User: Which surface of the bacterial arsenate reductase ArsC does this 77-residue minibinder cover?

Target: MKTKVAFICVHNSCRSQMAEALGKLYGNSVFESYSAGTETKHQINQDAARITKELYNTDINQAKKSKLLSDIPEVDIVIKMGCNVVCPILPGKHIEDWGLDGPTGKSDDEFIKTAKTIEEKVKELDRRIENNEIKLD

Starting binder: SNFQNMEIFKQLLDLAIEYAETGDEAVKEEMFRVIAQAEDEEGLKELVRKQKKEDIEKKEMIATVLYYVELYYKRRQ

Predicted structure:
């Protein structure tokens, strides 16, 4: 079965949505991409949606609203985007923190920088999974 | 053991909701006592084991309780 990855932040409205989209674009042959937040009922950030569409021709508005971690399938890898995400204890799962600053309320250049950083980290994650560099139970 | 697990998770759900709404530390202390009784759930067992060996952040404990309570609730829908 294909490795499952969840990208999480607090609201699941910006960084984690962008990461899921970029995971689907660049990592789909190696892993399945999901995203979630630790809080409910947040709307997709429209600057993130616009910049993701402009840079990658990908529409994240299809997700429509944020999800809780309990709303997605059980995953093998959890990626914290930063933003003081509190992750539950998940025995046997690989958890890491990418420590990204949030671009919400900032310029387009900050959203572009965030998107490109996520792209680089997704491609690196893809290589690490493909080369069995992450211990999975 | 399924009946016992149901009572434990129901208590955890009620306590997690009350804690989220009130911030009452007595509710959180009760969640810790109830979690220690959850012998058969892998995530809850690991939580109890880590609590005994190392300092676990309160937010991680609450998130873990709420996450596994939510999973059990959803599985029974």
């Amino acid at each position: 079965m294909k490795t499952k990855v969840a990208f999480i932040c607090v609201h699941n409205s910006c960084r984690s949505q962008m990461a899921e989209a970029l995971g689907k674009l660049y990592g789909n042959s190696v892993f399945e991409s999901y995203s979630a937040g630790t809080e409910t009922k947040h709307q997709i950030n429209q600057d993130a949606a616009r910049i993701t569409k402009e840079l990658y021709n990908t529409d994240i508005n299809q997700a429509k609203k944020s999800k809780l971690l309990s709303d997605i399938p059980e995953v093998d890898i959890v990626i914290k985007m930063g933003c003081n995400v509190v992750c539950p204890i998940l025995p046997g799962k690989h958890i890491e923190d990418w420590g990204l600053d949030g671009p919400t309320g900032k310029s387009d250049d900050e959203f572009i920088k965030t998107a490109k950083t996520i792209e680089e980290k997704v491609k690196e994650l893809d290589r690490r999974i493909e080369n069995n560099e992450i211990k999975l139970d | 053991s399924n009946f016992q697990n149901m009572e434990i998770f129901k208590q955890l759900l009620d306590l997690a909701i009350e804690y989220a709404e009130t911030g009452d530390e007595a509710v959180k202390e009760e969640m810790f006592r109830v979690i220690a009784q959850a012998e058969d759930e892998e995530g809850l067992k690991e939580l109890v084991r880590k609590q005994k060996k190392e300092d676990i952040e309160k937010k991680e404990m609450i998130a873990t309780v709420l996450y596994y309570v939510e999973l059990y609730y959803k599985r029974r829908q």

Model: It covers a mostly hydrophobic loop of the target, from Val86 to Leu90, and a neighbouring helical stretch made of Leu69, Ser70 and Asp71. The binder meets this surface mainly with its fourth helix. All structures and effects discussed here are computed, with each predicted complex judged at its interface, and none is measured. Each variant is compared with the reference, the best design so far, which is initially the starting binder.

User: What does Tyr67Ile do? The binder's Tyr67, on helix 4, lies against target Leu69, Ser70, Pro88 and Leu90.

Model: The variant ranks worse, and the binder can no longer be placed on the target with confidence. The tyrosine ring spans the target's helix and loop, and a short, branched isoleucine probably cannot bridge the two.

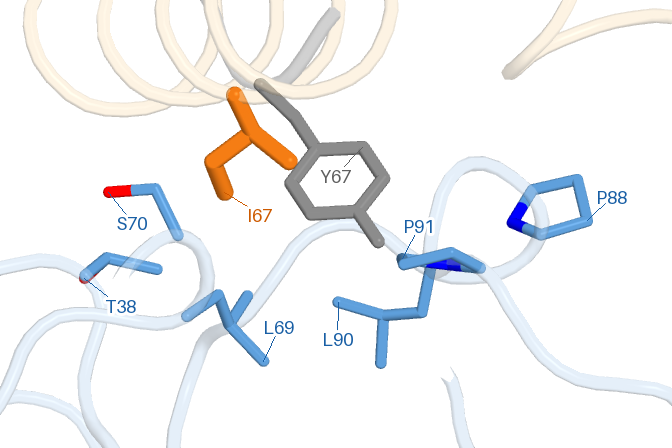
Tyr67Ile, with the old side chain in gray, the new one in orange, and target Thr38, Leu69, Ser70, Pro88, Leu90 and Pro91 in blue. The close-ups each come from a single predicted structure, whose polar contacts are dashed; only those that persist from model to model count as bonds in the text.

User: On the same helix, Thr64 touches target Pro88 and Ile89 and hydrogen bonds to the Ile89 backbone. How does Thr64Ile fare?

Model: The predicted effect is negative. No reliable pose emerges, so the new contacts are unknown. Isoleucine keeps threonine's branching but has no hydroxyl, which suggests that the hydrogen bond matters or that the extra bulk fits poorly.

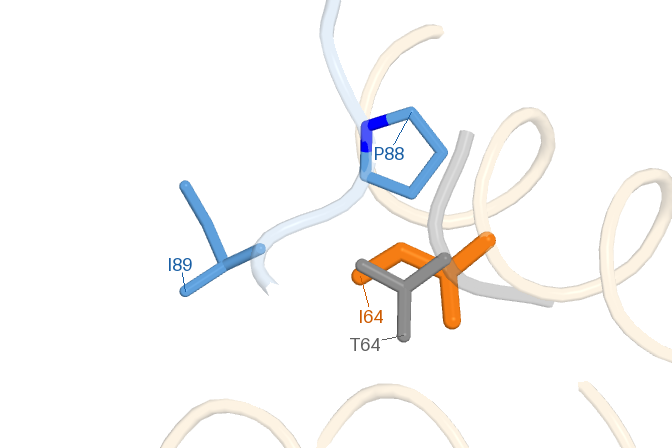
Thr64Ile beside target Pro88 and Ile89.

User: And Leu71Thr? This helix 4 leucine rests on the target's Ser70.

Model: That is a predicted loss, and the binder's position becomes uncertain. Threonine is shorter and more polar, so it may fail to cover the serine as leucine does.

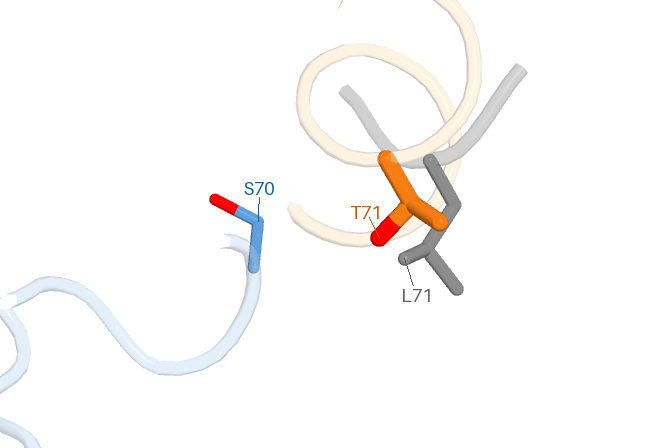
Leu71Thr next to target Ser70.

User: Ile8, in the binder's first helix, has no consistent contact with the target. What happens with Ile8Leu?

Model: It ranks far better and becomes the reference. Leu8 also stays off the target, but the pose shifts. Binder Tyr19 now meets target Pro91, binder Ala20 meets target Ile89, and binder Lys52 meets target Val86. Meanwhile, binder Leu47 and Ala63 lose their packing against target Ile89 and Pro88, respectively. Leucine generally suits a helix better than isoleucine and may change how the binder's helices settle together, though the contacts do not establish that.

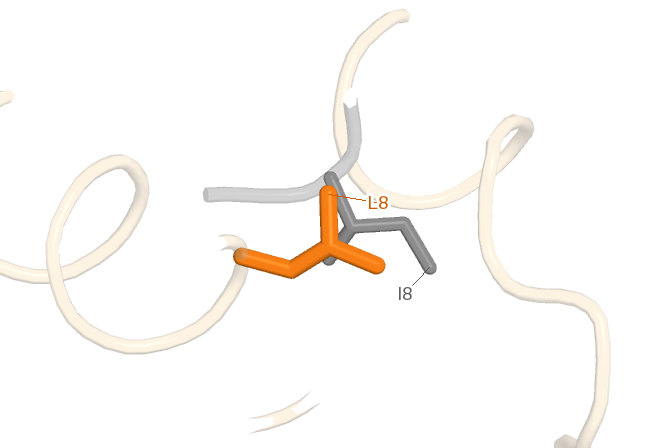
Ile8Leu, with the old binder laid onto the new pose and no target residue near enough to draw.

User: With Leu8 in place, Ala63 on helix 4 only grazes target Val86, Cys87 and Pro88. What about Ala63Trp?

Model: The predicted loss is large. The tryptophan lies against target Thr38, Val86 and Pro88, and contacts appear elsewhere, including a salt bridge from binder Lys28 to target Glu74. However, binder Lys52 and Lys59 leave target Val86, and binder Thr64 leaves target Pro88. The bulky ring probably wedges its neighbours away from the loop.

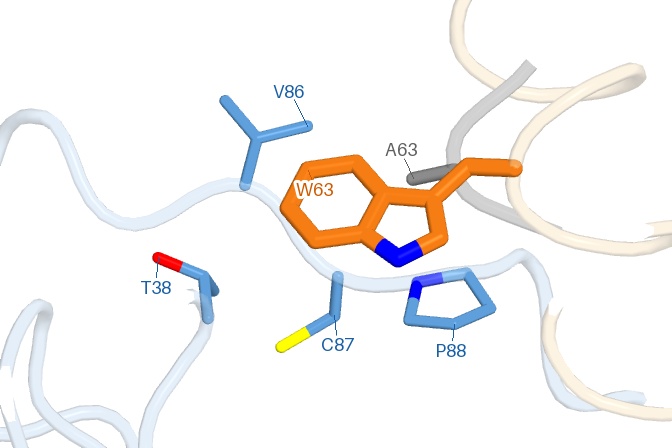
Ala63Trp among target Thr38, Val86, Cys87 and Pro88.

User: How does Tyr67Met compare? The tyrosine still contacts target Leu69, Ser70, Pro88 and Leu90.

Model: It ranks far worse. Methionine keeps target Pro88 and Leu90 but misses Leu69 and Ser70, and binder Lys52 comes off target Val86. A slender, flexible chain seems able to serve the loop, while covering the helix as well may take a broad ring.

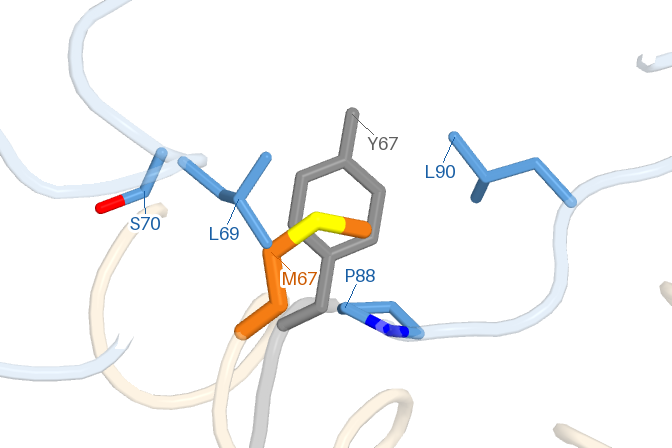
Tyr67Met with target Leu69, Ser70, Pro88 and Leu90.

User: Ala38 sits in a binder loop and makes no lasting contact with the target. What is the effect of Ala38Ile?

Model: It is a predicted gain, so the reference now carries Ile8Leu/Ala38Ile. The isoleucine makes no lasting target contact either, yet the interface changes. On binder helix 3, Glu42 settles against target Pro91, and Glu46 against target Ile89 and Pro91, while the contacts from binder Tyr19, Ala20 and Lys52 disappear. The larger side chain may adjust the binder's loop so that helix 3 faces the target more closely.

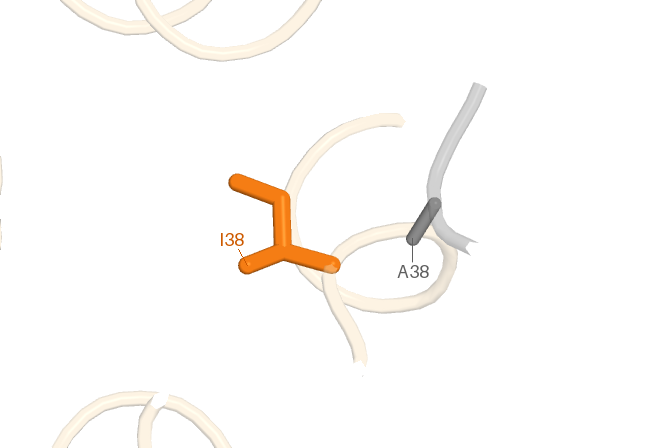
Ala38Ile, with the old binder superimposed on the new pose and no target residue within drawing range.

User: What about Asn5Ser, at a helix 1 position that does not regularly touch the target?

Model: The ranking is about the same, and the mutation is not carried forward. Serine stays clear of the target too, so exchanging these small polar residues probably matters little.

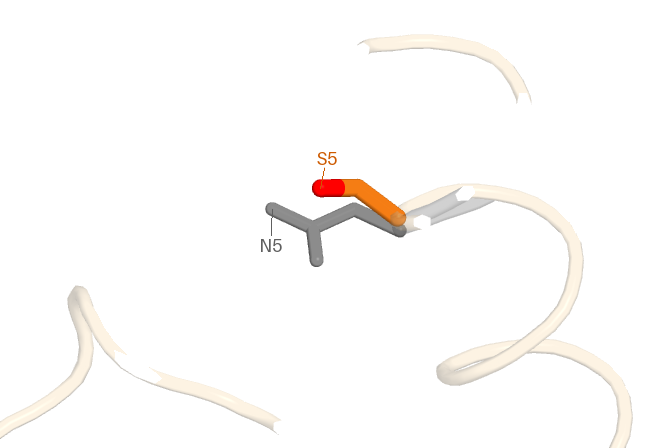
Asn5Ser, with no target residue close enough to show.

User: Gln11 is on that helix too, also without a steady partner on the target. What does Gln11Glu do?

Model: Its predicted effect is neutral, and the reference keeps Gln11. The glutamate finds no partner either, so its added negative charge is presumably too distant to count.

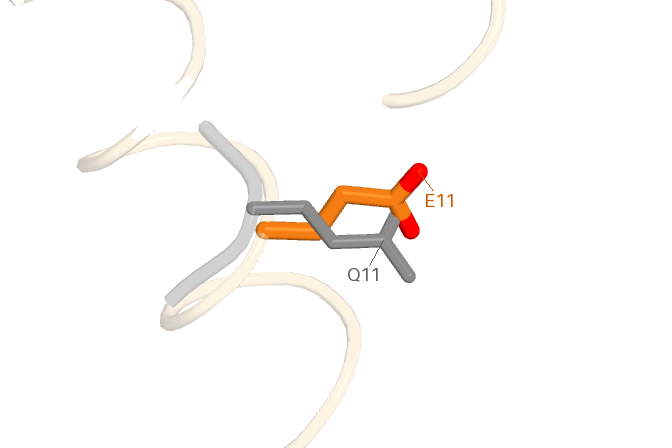
Gln11Glu, with no target residue near enough to appear.

User: Lys59, on helix 4, leans on the target's Val86. How does Lys59Leu do?

Model: It is predicted to destabilize the complex greatly. Leucine only brushes that valine. Binder Glu42 and Glu46 lose their contacts, while binder Tyr19 picks up target Pro91, and binder Ala20 and Met61 pick up target Ile89. Lysine's long hydrocarbon stem can act as a hydrophobic surface, and leucine may lack the reach to replace it.

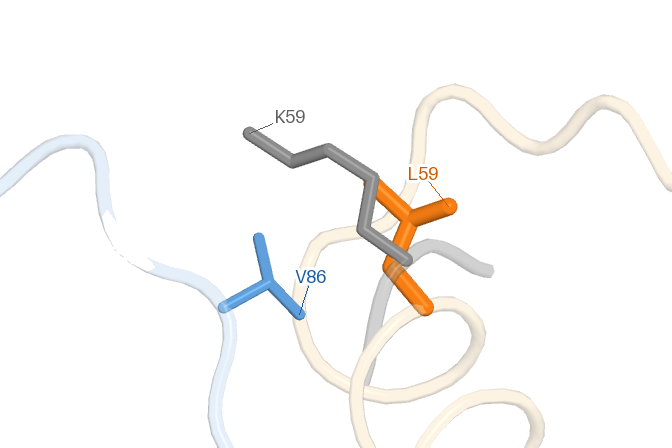
Lys59Leu near target Val86.

User: What happens with Tyr67Leu, replacing the ring that covers target Leu69, Ser70, Pro88 and Leu90?

Model: This variant ranks far worse, and the prediction yields no trustworthy pose. Isoleucine, methionine and leucine all fall short here, so hydrophobicity alone appears insufficient. Tyrosine's flat ring is the likely asset, although these variants do not separate the ring from its hydroxyl.

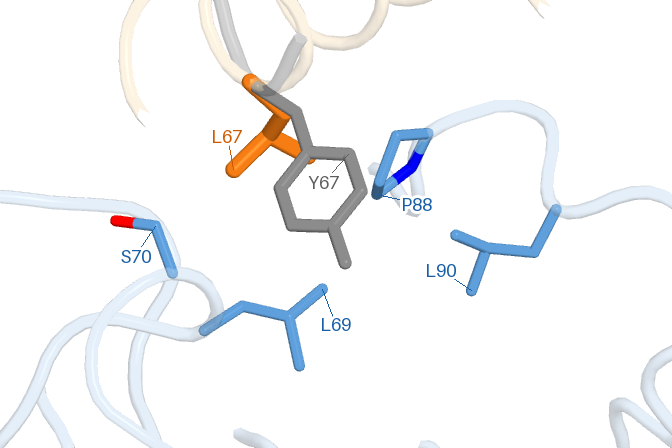
Tyr67Leu laid onto the earlier design's pose, with target Leu69, Ser70, Pro88 and Leu90.

User: The binder's Glu70, on helix 4, hydrogen bonds to the target's Ser70. What follows from Glu70Ala?

Model: It ranks about level with the reference, which stays as it is. Alanine hardly reaches the serine. Binder Lys74 also gives up its earlier contacts with target Ser70 and its salt bridge to target Asp71, and bonds to the Ser70 backbone instead. These polar contacts may be worth little because water competes for them, or the new bond may compensate.

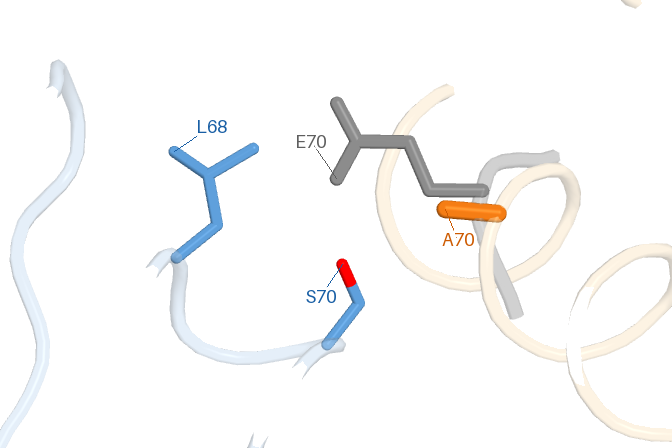
Glu70Ala beside target Leu68 and Ser70.

User: In the current reference, Leu47 on helix 3 sits against target Ile89. And Leu47Phe?

Model: The predicted effect is strongly negative. Phenylalanine still touches Ile89, and binder Ile56 joins it. But binder Tyr68 loses its hydrogen bond to the Ile89 backbone, and binder Glu42 and Glu46 part from target Pro91 and Ile89, respectively. The larger ring probably disturbs the fit around the target's loop.

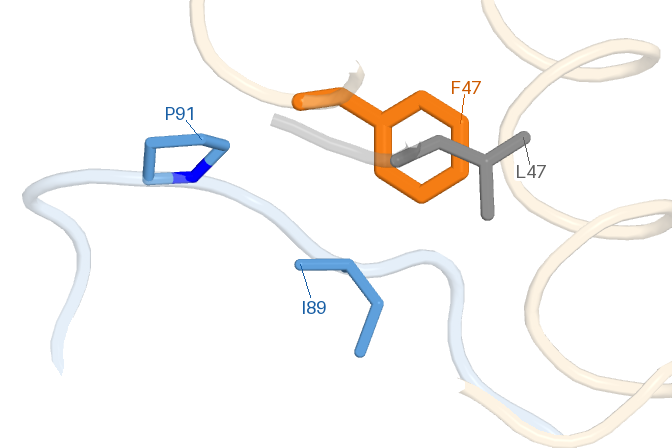
Leu47Phe with target Ile89 and Pro91.

User: How about Lys59Arg, at the lysine that contacts target Val86?

Model: There is essentially no predicted change, so lysine stays. Arginine preserves the Val86 contact. Taken with the leucine variant, this points to a preference for a long side chain, though the shared positive charge could also contribute.

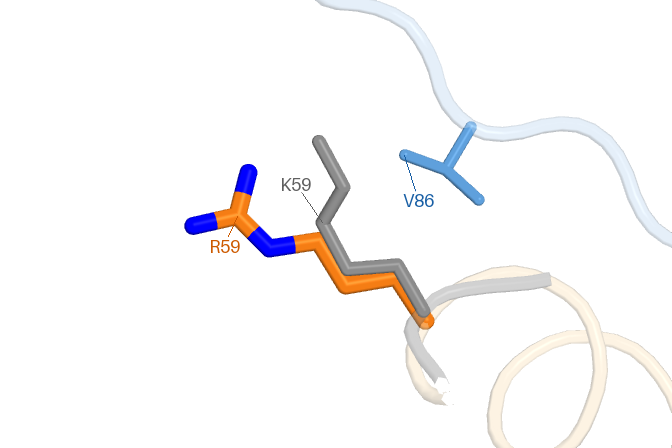
Lys59Arg next to target Val86.

User: What does Leu71Gly do, where the binder's leucine covers target Ser70?

Model: It ranks worse. Glycine makes no sustained contact, although binder Glu70 now presses against the serine. As with threonine, the likely cost is the loss of leucine's nonpolar surface, and both replacements are also less favourable in a helix.

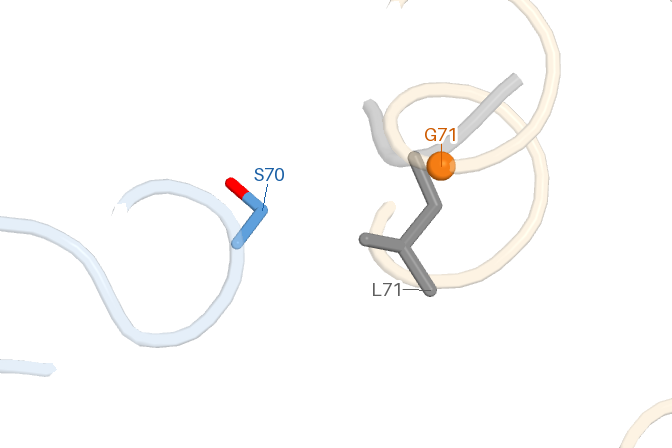
Leu71Gly near target Ser70.

User: And Thr64Ser? The threonine contacts target Pro88 and Ile89 and bonds to the latter's backbone.

Model: This mutation is predicted to destabilize the complex. Serine keeps the hydrogen bond and the Pro88 contact but no longer packs against Ile89, and binder Glu42 loses target Pro91. Threonine's methyl group therefore seems to contribute. Together with Thr64Ile, this suggests that the site favors a hydroxyl and a small nonpolar group in one side chain.

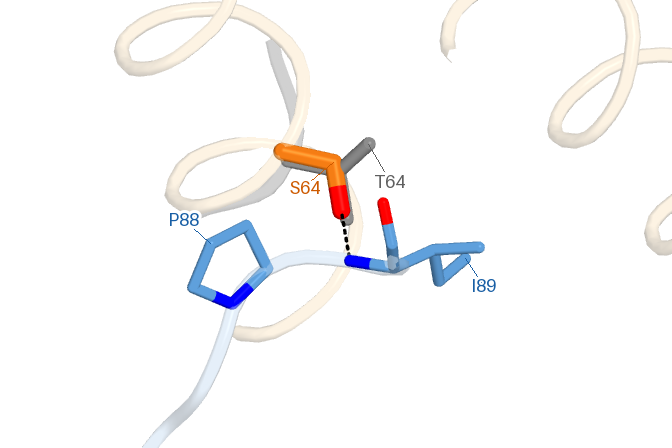
Thr64Ser with target Pro88 and Ile89.

User: The binder's Ala63 now just skims target Val86 and Pro88. What comes of Ala63Leu?

Model: It brings a large predicted loss. Leucine presses on target Val86, Cys87 and Pro88. Binder Tyr19 and Ala20 regain target Pro91 and Ile89, and binder Lys28 pairs with target Glu74, but binder Glu42 and Glu46 lose their hold on the loop. As with tryptophan, extra bulk seems to add local contact while pushing the rest of the interface out of position.

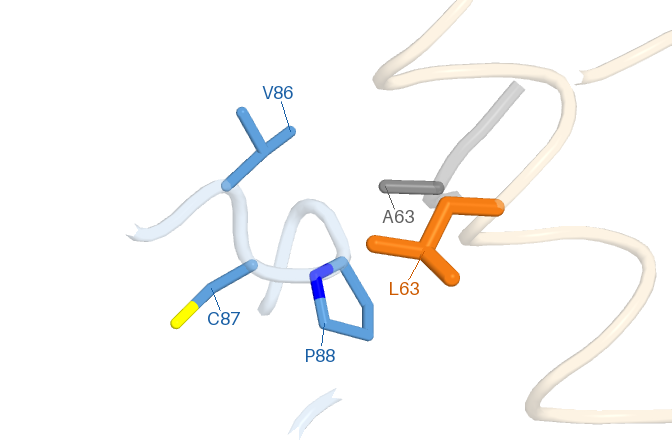
Ala63Leu among target Val86, Cys87 and Pro88.

User: Which design ranks best overall?

Model: Ile8Leu/Ala38Ile, which ranks far better than the start and has a confidently predicted interface. Neither mutated residue contacts the target steadily, so both appear to act indirectly.

Final binder: SNFQNMELFKQLLDLAIEYAETGDEAVKEEMFRVIAQIEDEEGLKELVRKQKKEDIEKKEMIATVLYYVELYYKRRQ

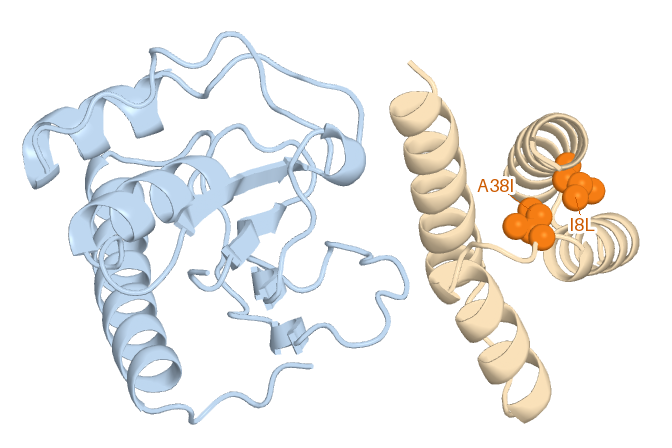
The whole final complex, with the target in pale blue, the binder in pale orange, and the Ile8Leu and Ala38Ile side chains as orange spheres.

User: So what does this target want from a binder?

Model: The predictions favor a helix that spans the target's Val86 to Pro91 loop and the region around its Ser70. On that binder helix, they favor tyrosine at 67 to bridge both surfaces and threonine at 64 to combine packing with a hydrogen bond to the target's Ile89 backbone, which binder Tyr68 also engages. They prefer a long lysine or arginine at 59, a small alanine at 63 and leucine at 71, whereas the binder's Glu70 appears dispensable.

From helix 3, Glu42, Glu46 and Leu47 together cover target Ile89 and Pro91, while Leu8 and Ile38 are favored away from the interface. The changes predicted to hurt are added bulk at binder positions 47 and 63, nonaromatic replacements at 67, shorter side chains at 59 and 71, and the loss of either the hydroxyl or the methyl group at 64.